Researcher: The target is a putative pre-16S rRNA nuclease from Bacillota: MRILGLDVGSRTIGVACSDPLLLTAQGMETIRRQSQKKDFARLKEIIKEKDVHRVVVGKPRHMNGDYSENMEKIEQFVSELKKVLPEMEFVYWDERLTTVMATQVLMEGNVRREKRKQFVDKMAAVLILQNYLDAQGG

The starting binder is a nanobody: QVQLVESGGGLVQPGGSLRLSCVDSRSISSRYLLNWYRQAPGKERELVAALLSGGTTFYADSVKGRFTISRDNAKNTVYLQMRDLKPEDTAVYYCNLLDLRTAKFTPWGQGTQVTVSS

Predicted structure:
């Protein structure tokens, strides 16, 4: 009875999951993309383990001319995922500026680049899902 | 505008504890990233801890396991509980927050001095 948040990138998928009361988002993992079959198998495992009934997918995080191309890639990812999860509800959610601004926190604090990437990957999915949950309850 | 005031610093011996406070003068939305930074003399500002609304936290490796960030919404106060303090924790500590709805940071306050010396 939980909601899953996804940050779908070209090389990684950030994963966050809600609590059962749909109040808070918690980071779970970052899937290193290998193949569609393997990526989807891991997502299906998580969905079963956490009793997920809705998947929230973040829209592209950049605001430049690549947005349409990147949105198409995300839509293709979701379209293929729907084929193996036909009864799952999918919702797109736009939090593109929030993750960029959260990166400013890390840069202001002189966090090393490697650690910044690790935190941003984890935080992006959480920010997407938390924003969605707040909008539903707020 | 949101106004943050840091307090709770002081002089403490190694191994001691302090709890820093950061008071928000106005009620704020639940969508903030709350941050503690520190700056020692001659060094660049360092992010110490961050708390995303909803409970997700970040800690610098140098403080992980010793420091805890939290928020009391009833008091509009953010805390940094510091335990097992070490001389290298000596710095001025600052809080701020990023409003996730507007993408704006609060202004820097004056900070609160923490001094850890034997």
């Amino acid at each position: 009875m939980r909601i899953l948040g996804l940050d779908v990138g070209s090389r990684t998928i950030g994963v966050a999951c809600s609590d059962p009361l749909l109040l808070t988002a918690q980071g779970m993992e970052t899937i290193r993309r290998q193949s569609q079959k393997k990526d989807f198998a891991r997502l299906k495992e998580i969905i079963k383990e956490k009793d997920v009934h809705r998947v929230v997918v973040g829209k592209p995080r950049h605001m430049n001319g690549d947005y349409s191309e990147n949105m198409e890639k995300i839509e293709q990812f979701v379209s293929e995922l729907k084929k193996v999860l036909p009864e799952m509800e999918f919702v797109y959610w736009d939090e593109r500026l929030t993750t960029v601004m959260a990166t400013q926190v890390l840069m202001e604090g002189n966090v090393r680049r490697e650690k910044r990437k690790q935190f941003v990957d984890k935080m992006a999915a959480v920010l997407i899902l938390q924003n969605y949950l707040d909008a539903q309850g707020g | 505008q949101v106004q943050l005031v840091e307090s709770g610093g002081g002089l403490v011996q190694p191994g001691g504890s302090l709890r820093l406070s950061c008071v928000d003068s106005r009620s704020i939305s639940s969508r903030y990233l709350l941050n503690w930074y520190r700056q020692a003399p001659g060094k660049e500002r360092e992010l110490v801890a961050a708390l995303l609304s909803g409970g997700t936290t970040f800690y610098a490796d140098s403080v992980k396991g010793r420091f805890t960030i939290s928020r009391d919404n009833a008091k509009n106060t953010v805390y940094l509980q510091m335990r097992d303090l070490k001389p290298e924790d000596t710095a001025v500590y600052y809080c701020n927050l990023l409003d996730l709805r507007t993408a704006k940071f609060t202004p820097w306050g004056q900070g609160t001095q923490v001094t850890v010396s034997s």

How does it sit?

Modeller: All structures and outcomes here are computed rather than measured. Numbering runs sequentially along each chain, without an antibody scheme. The binder's L33, N35, L98 and F105 gather around V105 on a target helix, while its framework residues Y37, R45 and L47 hold the adjoining stretch, E108 to V111. From CDR2, L52 meets target M123 and V126, and F58 meets target K115 and F119. Each mutant is built on the template, meaning the best design so far.

Researcher: What does G54H+A103V do to the binder?

Modeller: It underperforms in silico. G54 in CDR2 grazes target T24, A25 and Q130, and A103 in CDR3 rests on target M101. Both swaps add bulk, but the mutant has no reliable pose to explain the loss.

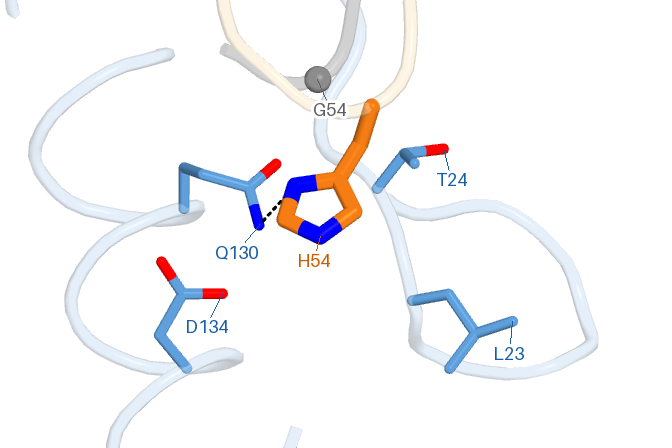
G54H near target T24 and Q130, with the old side chain gray, the new one orange and target residues blue. Throughout, dashed lines are the polar contacts of just the one model drawn; the description keeps to bonds found in a majority of the models.

Researcher: And N35D+G54Y?

Modeller: The calculation strongly disfavors it. N35 in CDR1 lies against target V105, where burying a charge could be costly, and tyrosine may crowd binder position 54. With the mutant's placement uncertain, both ideas remain guesses.

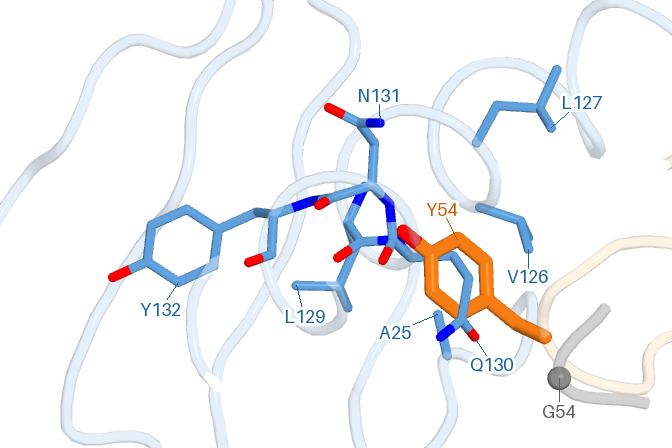
G54Y laid onto the template's pose, near target A25, V126 and Q130.

Researcher: How about L33S+F58H?

Modeller: That is computed to be unfavorable. Binder L33 covers target A102 and V105, and binder F58 leans on target K115 and F119. More polar side chains plausibly weaken this packing, though no dependable pose emerges.

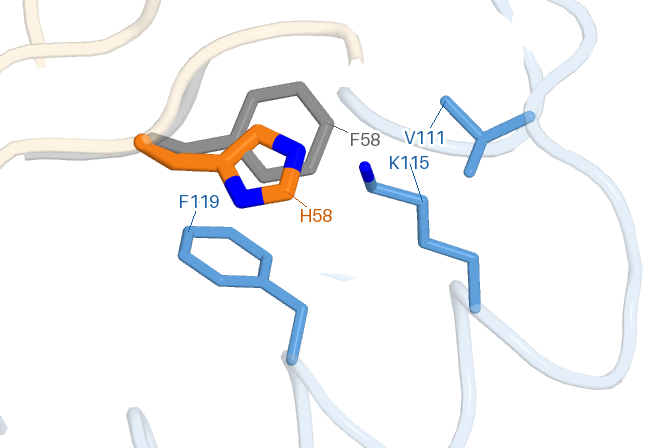
F58H laid onto the template's pose, near target V111, K115 and F119.

Researcher: What about L33I?

Modeller: It outperforms the start in silico and becomes the template. This CDR1 residue keeps target V105 and trades A102 for L127, while binder F58 gains target K122 and M123. Isoleucine stays hydrophobic but branches nearer the backbone, which may fit better between these helices.

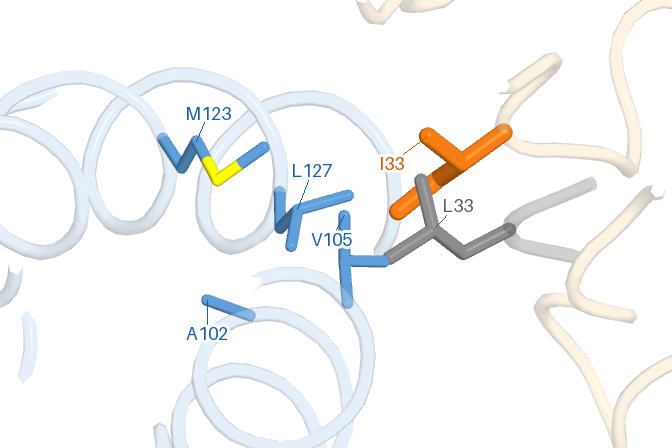
L33I among target A102, V105, M123 and L127.

Researcher: And R31S+T56S?

Modeller: The calculation shows little difference, so the template stays. In CDR1, R31's salt bridge to target D134 becomes a serine hydrogen bond. In CDR2, position 56 loses its hydrogen bond to the target's G27 backbone. Neither original interaction appears essential.

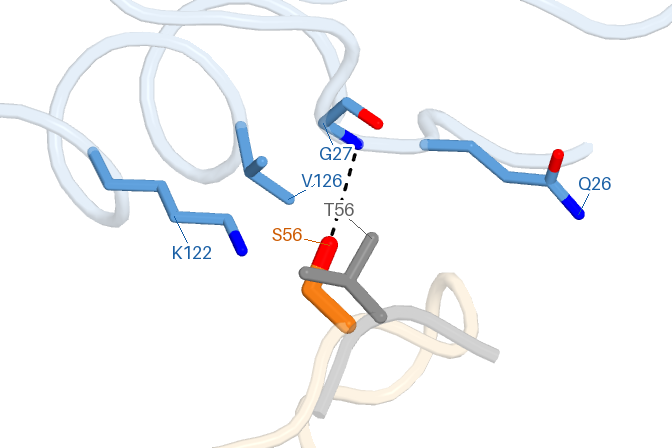
T56S near target G27, K122 and V126.

Researcher: What happens with N35L+L98Y?

Modeller: The pair is favored by the calculation, and both swaps carry forward. L35 offers target V105 a nonpolar partner in place of an amide. In CDR3, Y98 keeps target M101 and V105 and also reaches Q104, with a hydrogen bond. Either could supply the gain.

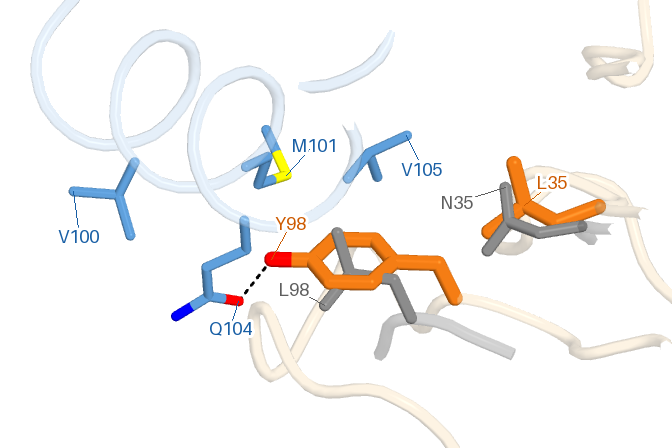
L98Y and N35L beside target M101, Q104 and V105.

Researcher: And F58L+F105K?

Modeller: It underperforms by a wide margin in silico. Binder position 58 keeps target F119 but exchanges Q118 for K122 and M123. In CDR3, K105 gives up target Q104 and forms a salt bridge with E108, which loses its bridge to binder R45. The mutant may be sacrificing aromatic packing merely to replace an existing charge pair.

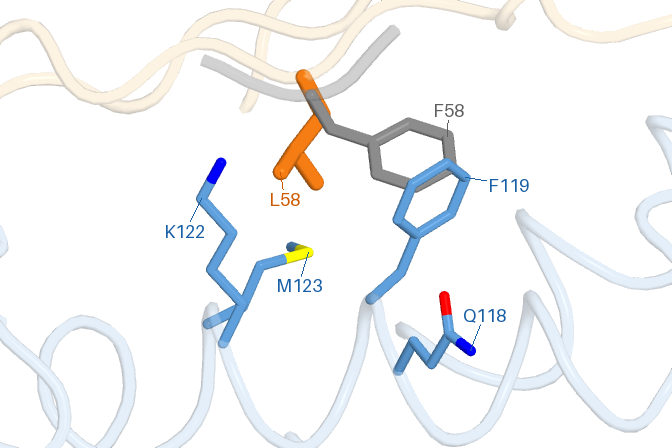
F58L among target Q118, F119, K122 and M123.

Researcher: What does G54D do?

Modeller: It is computed to be highly unfavorable. Glycine skims A25 and Q26 on a target strand; aspartate presses on target G27, while binder L52 loses target L127 and binder T56 loses target M123. Given the histidine and tyrosine mutants too, I infer that CDR2 needs glycine's small size or flexibility here.

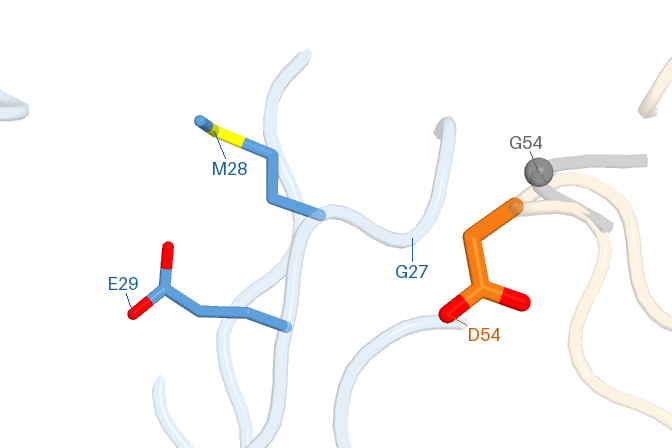
G54D near target G27, M28 and E29, with the old binder laid onto the new pose.

Researcher: How does I33V+S53L fare?

Modeller: It comes out about level in silico and is not kept. Binder position 33 moves from target L127 to M101, and L53 in CDR2 settles against target T24, which serine only brushes. The swaps may each be neutral, or may offset each other.

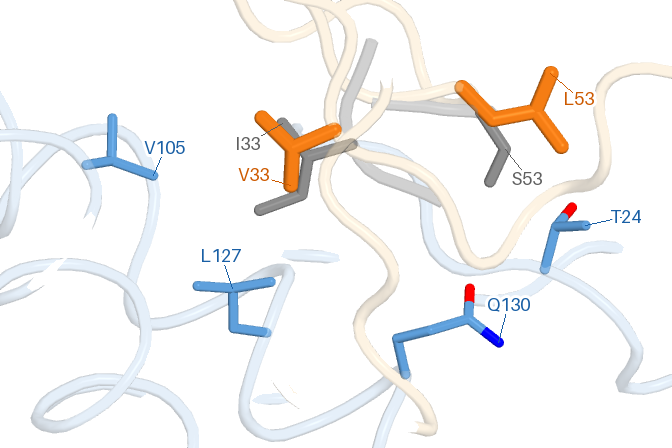
I33V and S53L with target T24, V105, L127 and Q130.

Researcher: And S30H+R31H?

Modeller: This CDR1 pair is computed to be favorable and joins the template. H30 keeps serine's contact with target T24 and adds L23. R31 has no stable partner by now, and H31 only grazes target D134 and G138. Binder A103 also regains target M101. The broader packing may help, but neither swap is isolated.

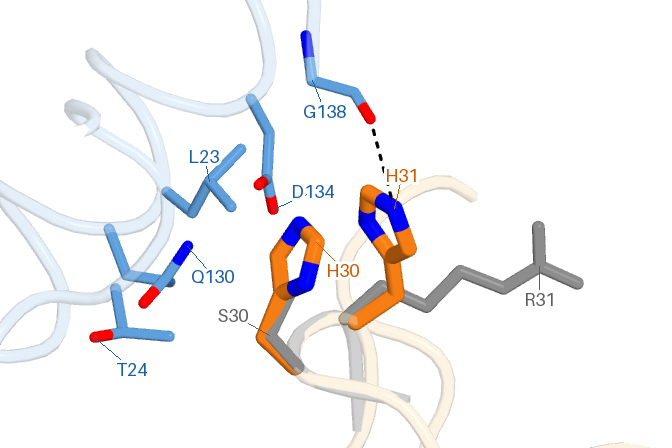
S30H and R31H near target L23, T24, D134 and G138.

Researcher: What about H30N+F105A?

Modeller: It is heavily disfavored by the calculation. The swaps remove the binder's rings from target L23 and T24 and from target Q104 and E108, respectively. Lost packing is a plausible cause, but the mutant cannot be placed reliably.

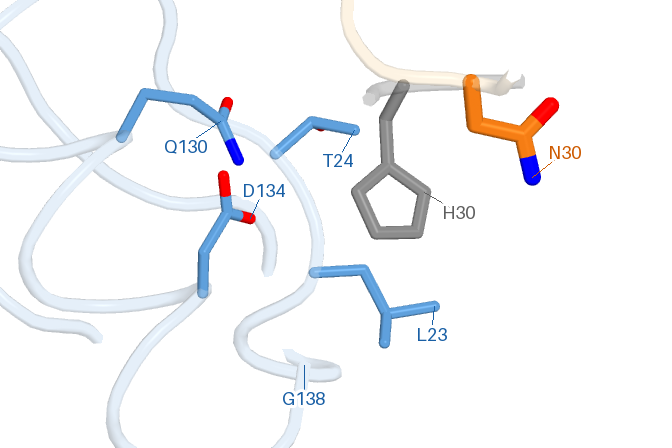
H30N near target L23, T24 and Q130.

Researcher: And S53G+G55T?

Modeller: This mutant outperforms the template in silico and replaces it. In CDR2, position 53 shifts its light contact from target T24 and Q130 to A25, Q26, G27 and V126. T55 hydrogen-bonds to the target's G27 backbone, where glycine has no lasting contact, and binder L100 gains target L127. Perhaps the new glycine helps the loop present threonine to the strand.

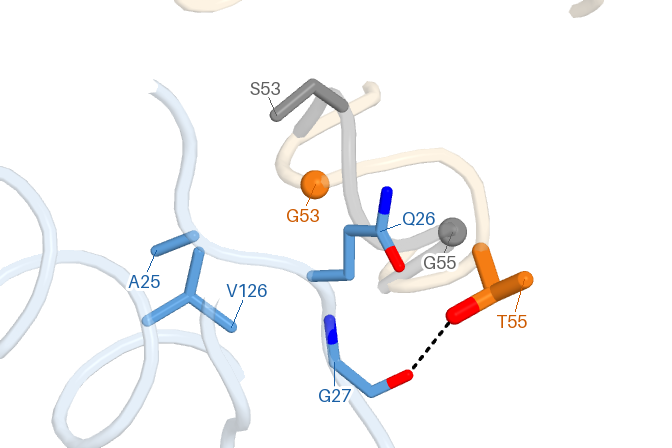
S53G and G55T near target A25, Q26, G27 and V126, with the old binder laid onto the new pose.

Researcher: What comes of L35Y+R101K?

Modeller: It is computed to be very unfavorable. Y35 still touches target V105, but the pose shifts and the bridge from binder R45 to target E108 breaks. In CDR3, lysine fails to keep R101's salt bridge with target D134. Crowding by tyrosine and lysine's shorter reach could both contribute.

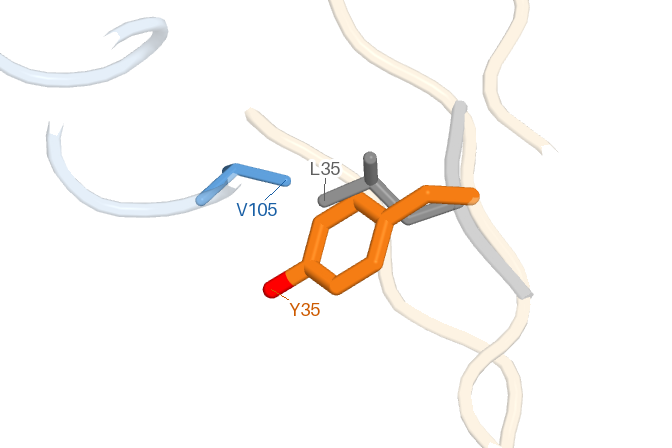
L35Y beside target V105, with the old binder laid onto the new pose.

Researcher: And I33L+F105I?

Modeller: That underperforms sharply in silico. Binder position 33 leaves target L127 for F119 and M123. I105 finds no steady partner, whereas phenylalanine spans target Q104, V105 and E108, and binder Y37 loses its hydrogen bond to the target's V105 backbone. The disturbance seems to spread into the framework.

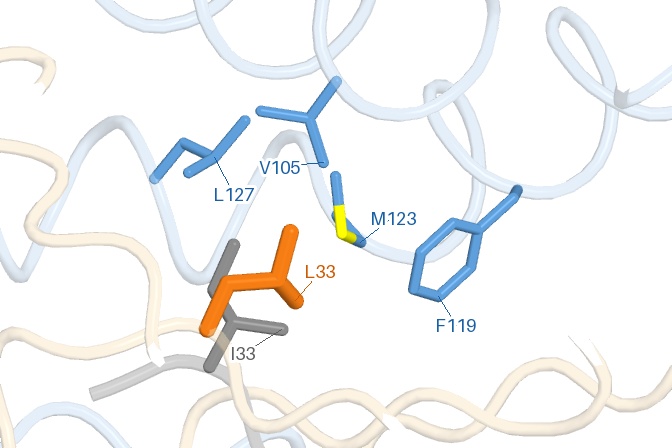
I33L among target V105, F119, M123 and L127.

Researcher: How about T55H+F105A?

Modeller: The calculation disfavors it by a large margin. H55 touches target G27 without threonine's hydrogen bond, A105 falls out of contact, and binder Y37 and R45 stop packing against target E108. The phenylalanine ring may help organize that patch, though the lost bond could matter too.

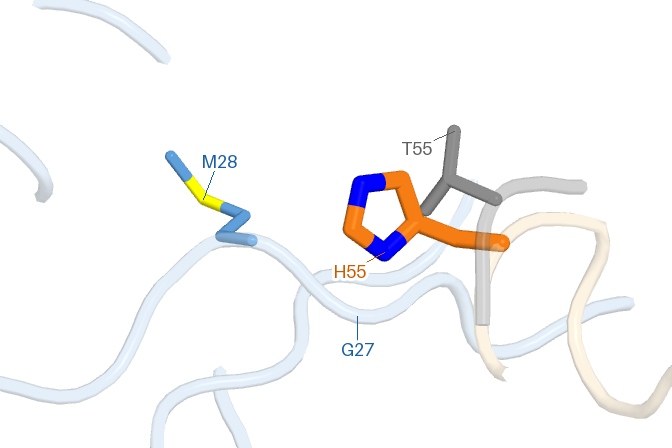
T55H beside target G27 and M28.

Researcher: What does T57N do?

Modeller: It is computed to be roughly neutral, leaving the template as it is. Either residue hydrogen-bonds to target K122 through the CDR2 backbone, which probably explains why the side chain matters little.

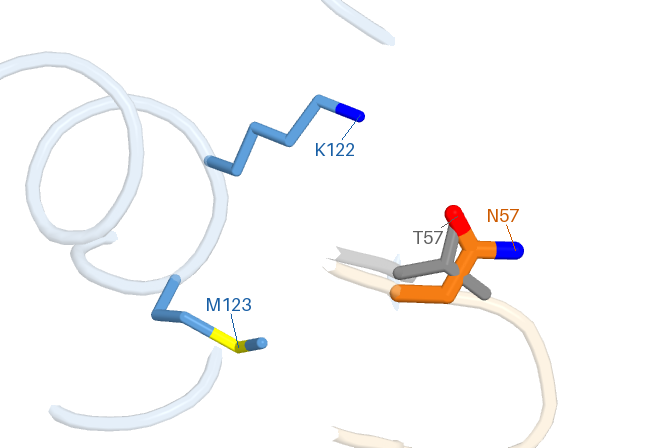
T57N beside target K122 and M123.

Researcher: And A50M?

Modeller: It is disfavored by the calculation. A50 in CDR2 scarcely reaches target F119 and M123. Methionine lies against M123, but binder L47 loses target F119 and binder T56 loses target M123. The longer side chain appears to displace its neighbors.

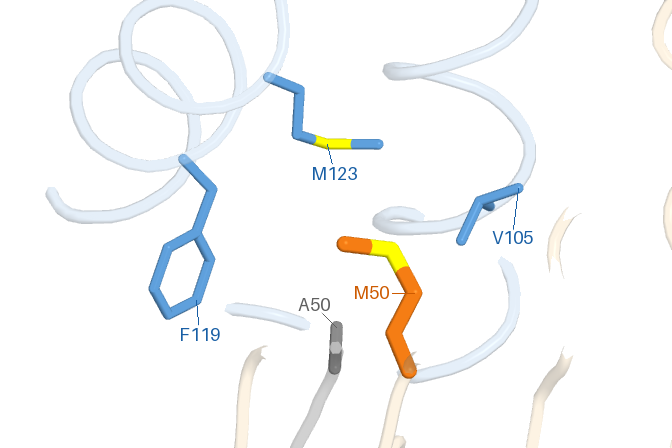
A50M among target V105, F119 and M123.

Researcher: Which design comes out best overall?

Modeller: The one carrying S30H+R31H+L33I+N35L+S53G+G55T+L98Y. It far outperforms the start in silico, with a confidently predicted interface: QVQLVESGGGLVQPGGSLRLSCVDSRSISHHYILLWYRQAPGKERELVAALLGGTTTFYADSVKGRFTISRDNAKNTVYLQMRDLKPEDTAVYYCNLYDLRTAKFTPWGQGTQVTVSS

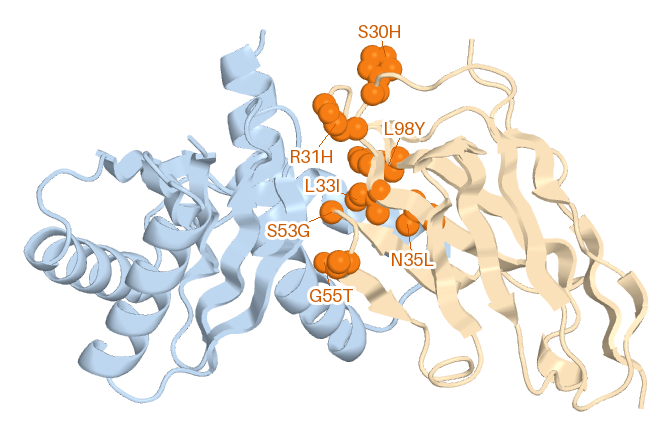
The final complex, with the target pale blue, the binder pale orange and side chains that differ from the start as orange spheres.

Researcher: So what does this target want from a binder?

Modeller: The predictions favor hydrophobic cover over its helices. On the binder, that means isoleucine at 33 against target L127, leucine at 35 against target V105, and tyrosine at 98 to pack and hydrogen-bond with target Q104. Binder L52, F58 and L100 extend that cover across target F119, M123, V126 and L127. Of the retained swaps, only L33I shows its benefit alone.

Around this core, the favored design places polar partners: binder R45, D61 and R101 pair with target E108, K115 and D134, respectively, while binder Y37, the L47 backbone and T55 hydrogen-bond to the target backbone at V105, G109 and G27.

The predictions also favor keeping binder G54 and a small residue at 50, where extra bulk gains a contact at its neighbors' expense. Phenylalanine at binder 105 looks worth preserving, since every mutant replacing it is strongly disfavored, although always alongside another swap. With the same caveat, they argue against aspartate or tyrosine at 35, serine at 33, and histidine or leucine at 58.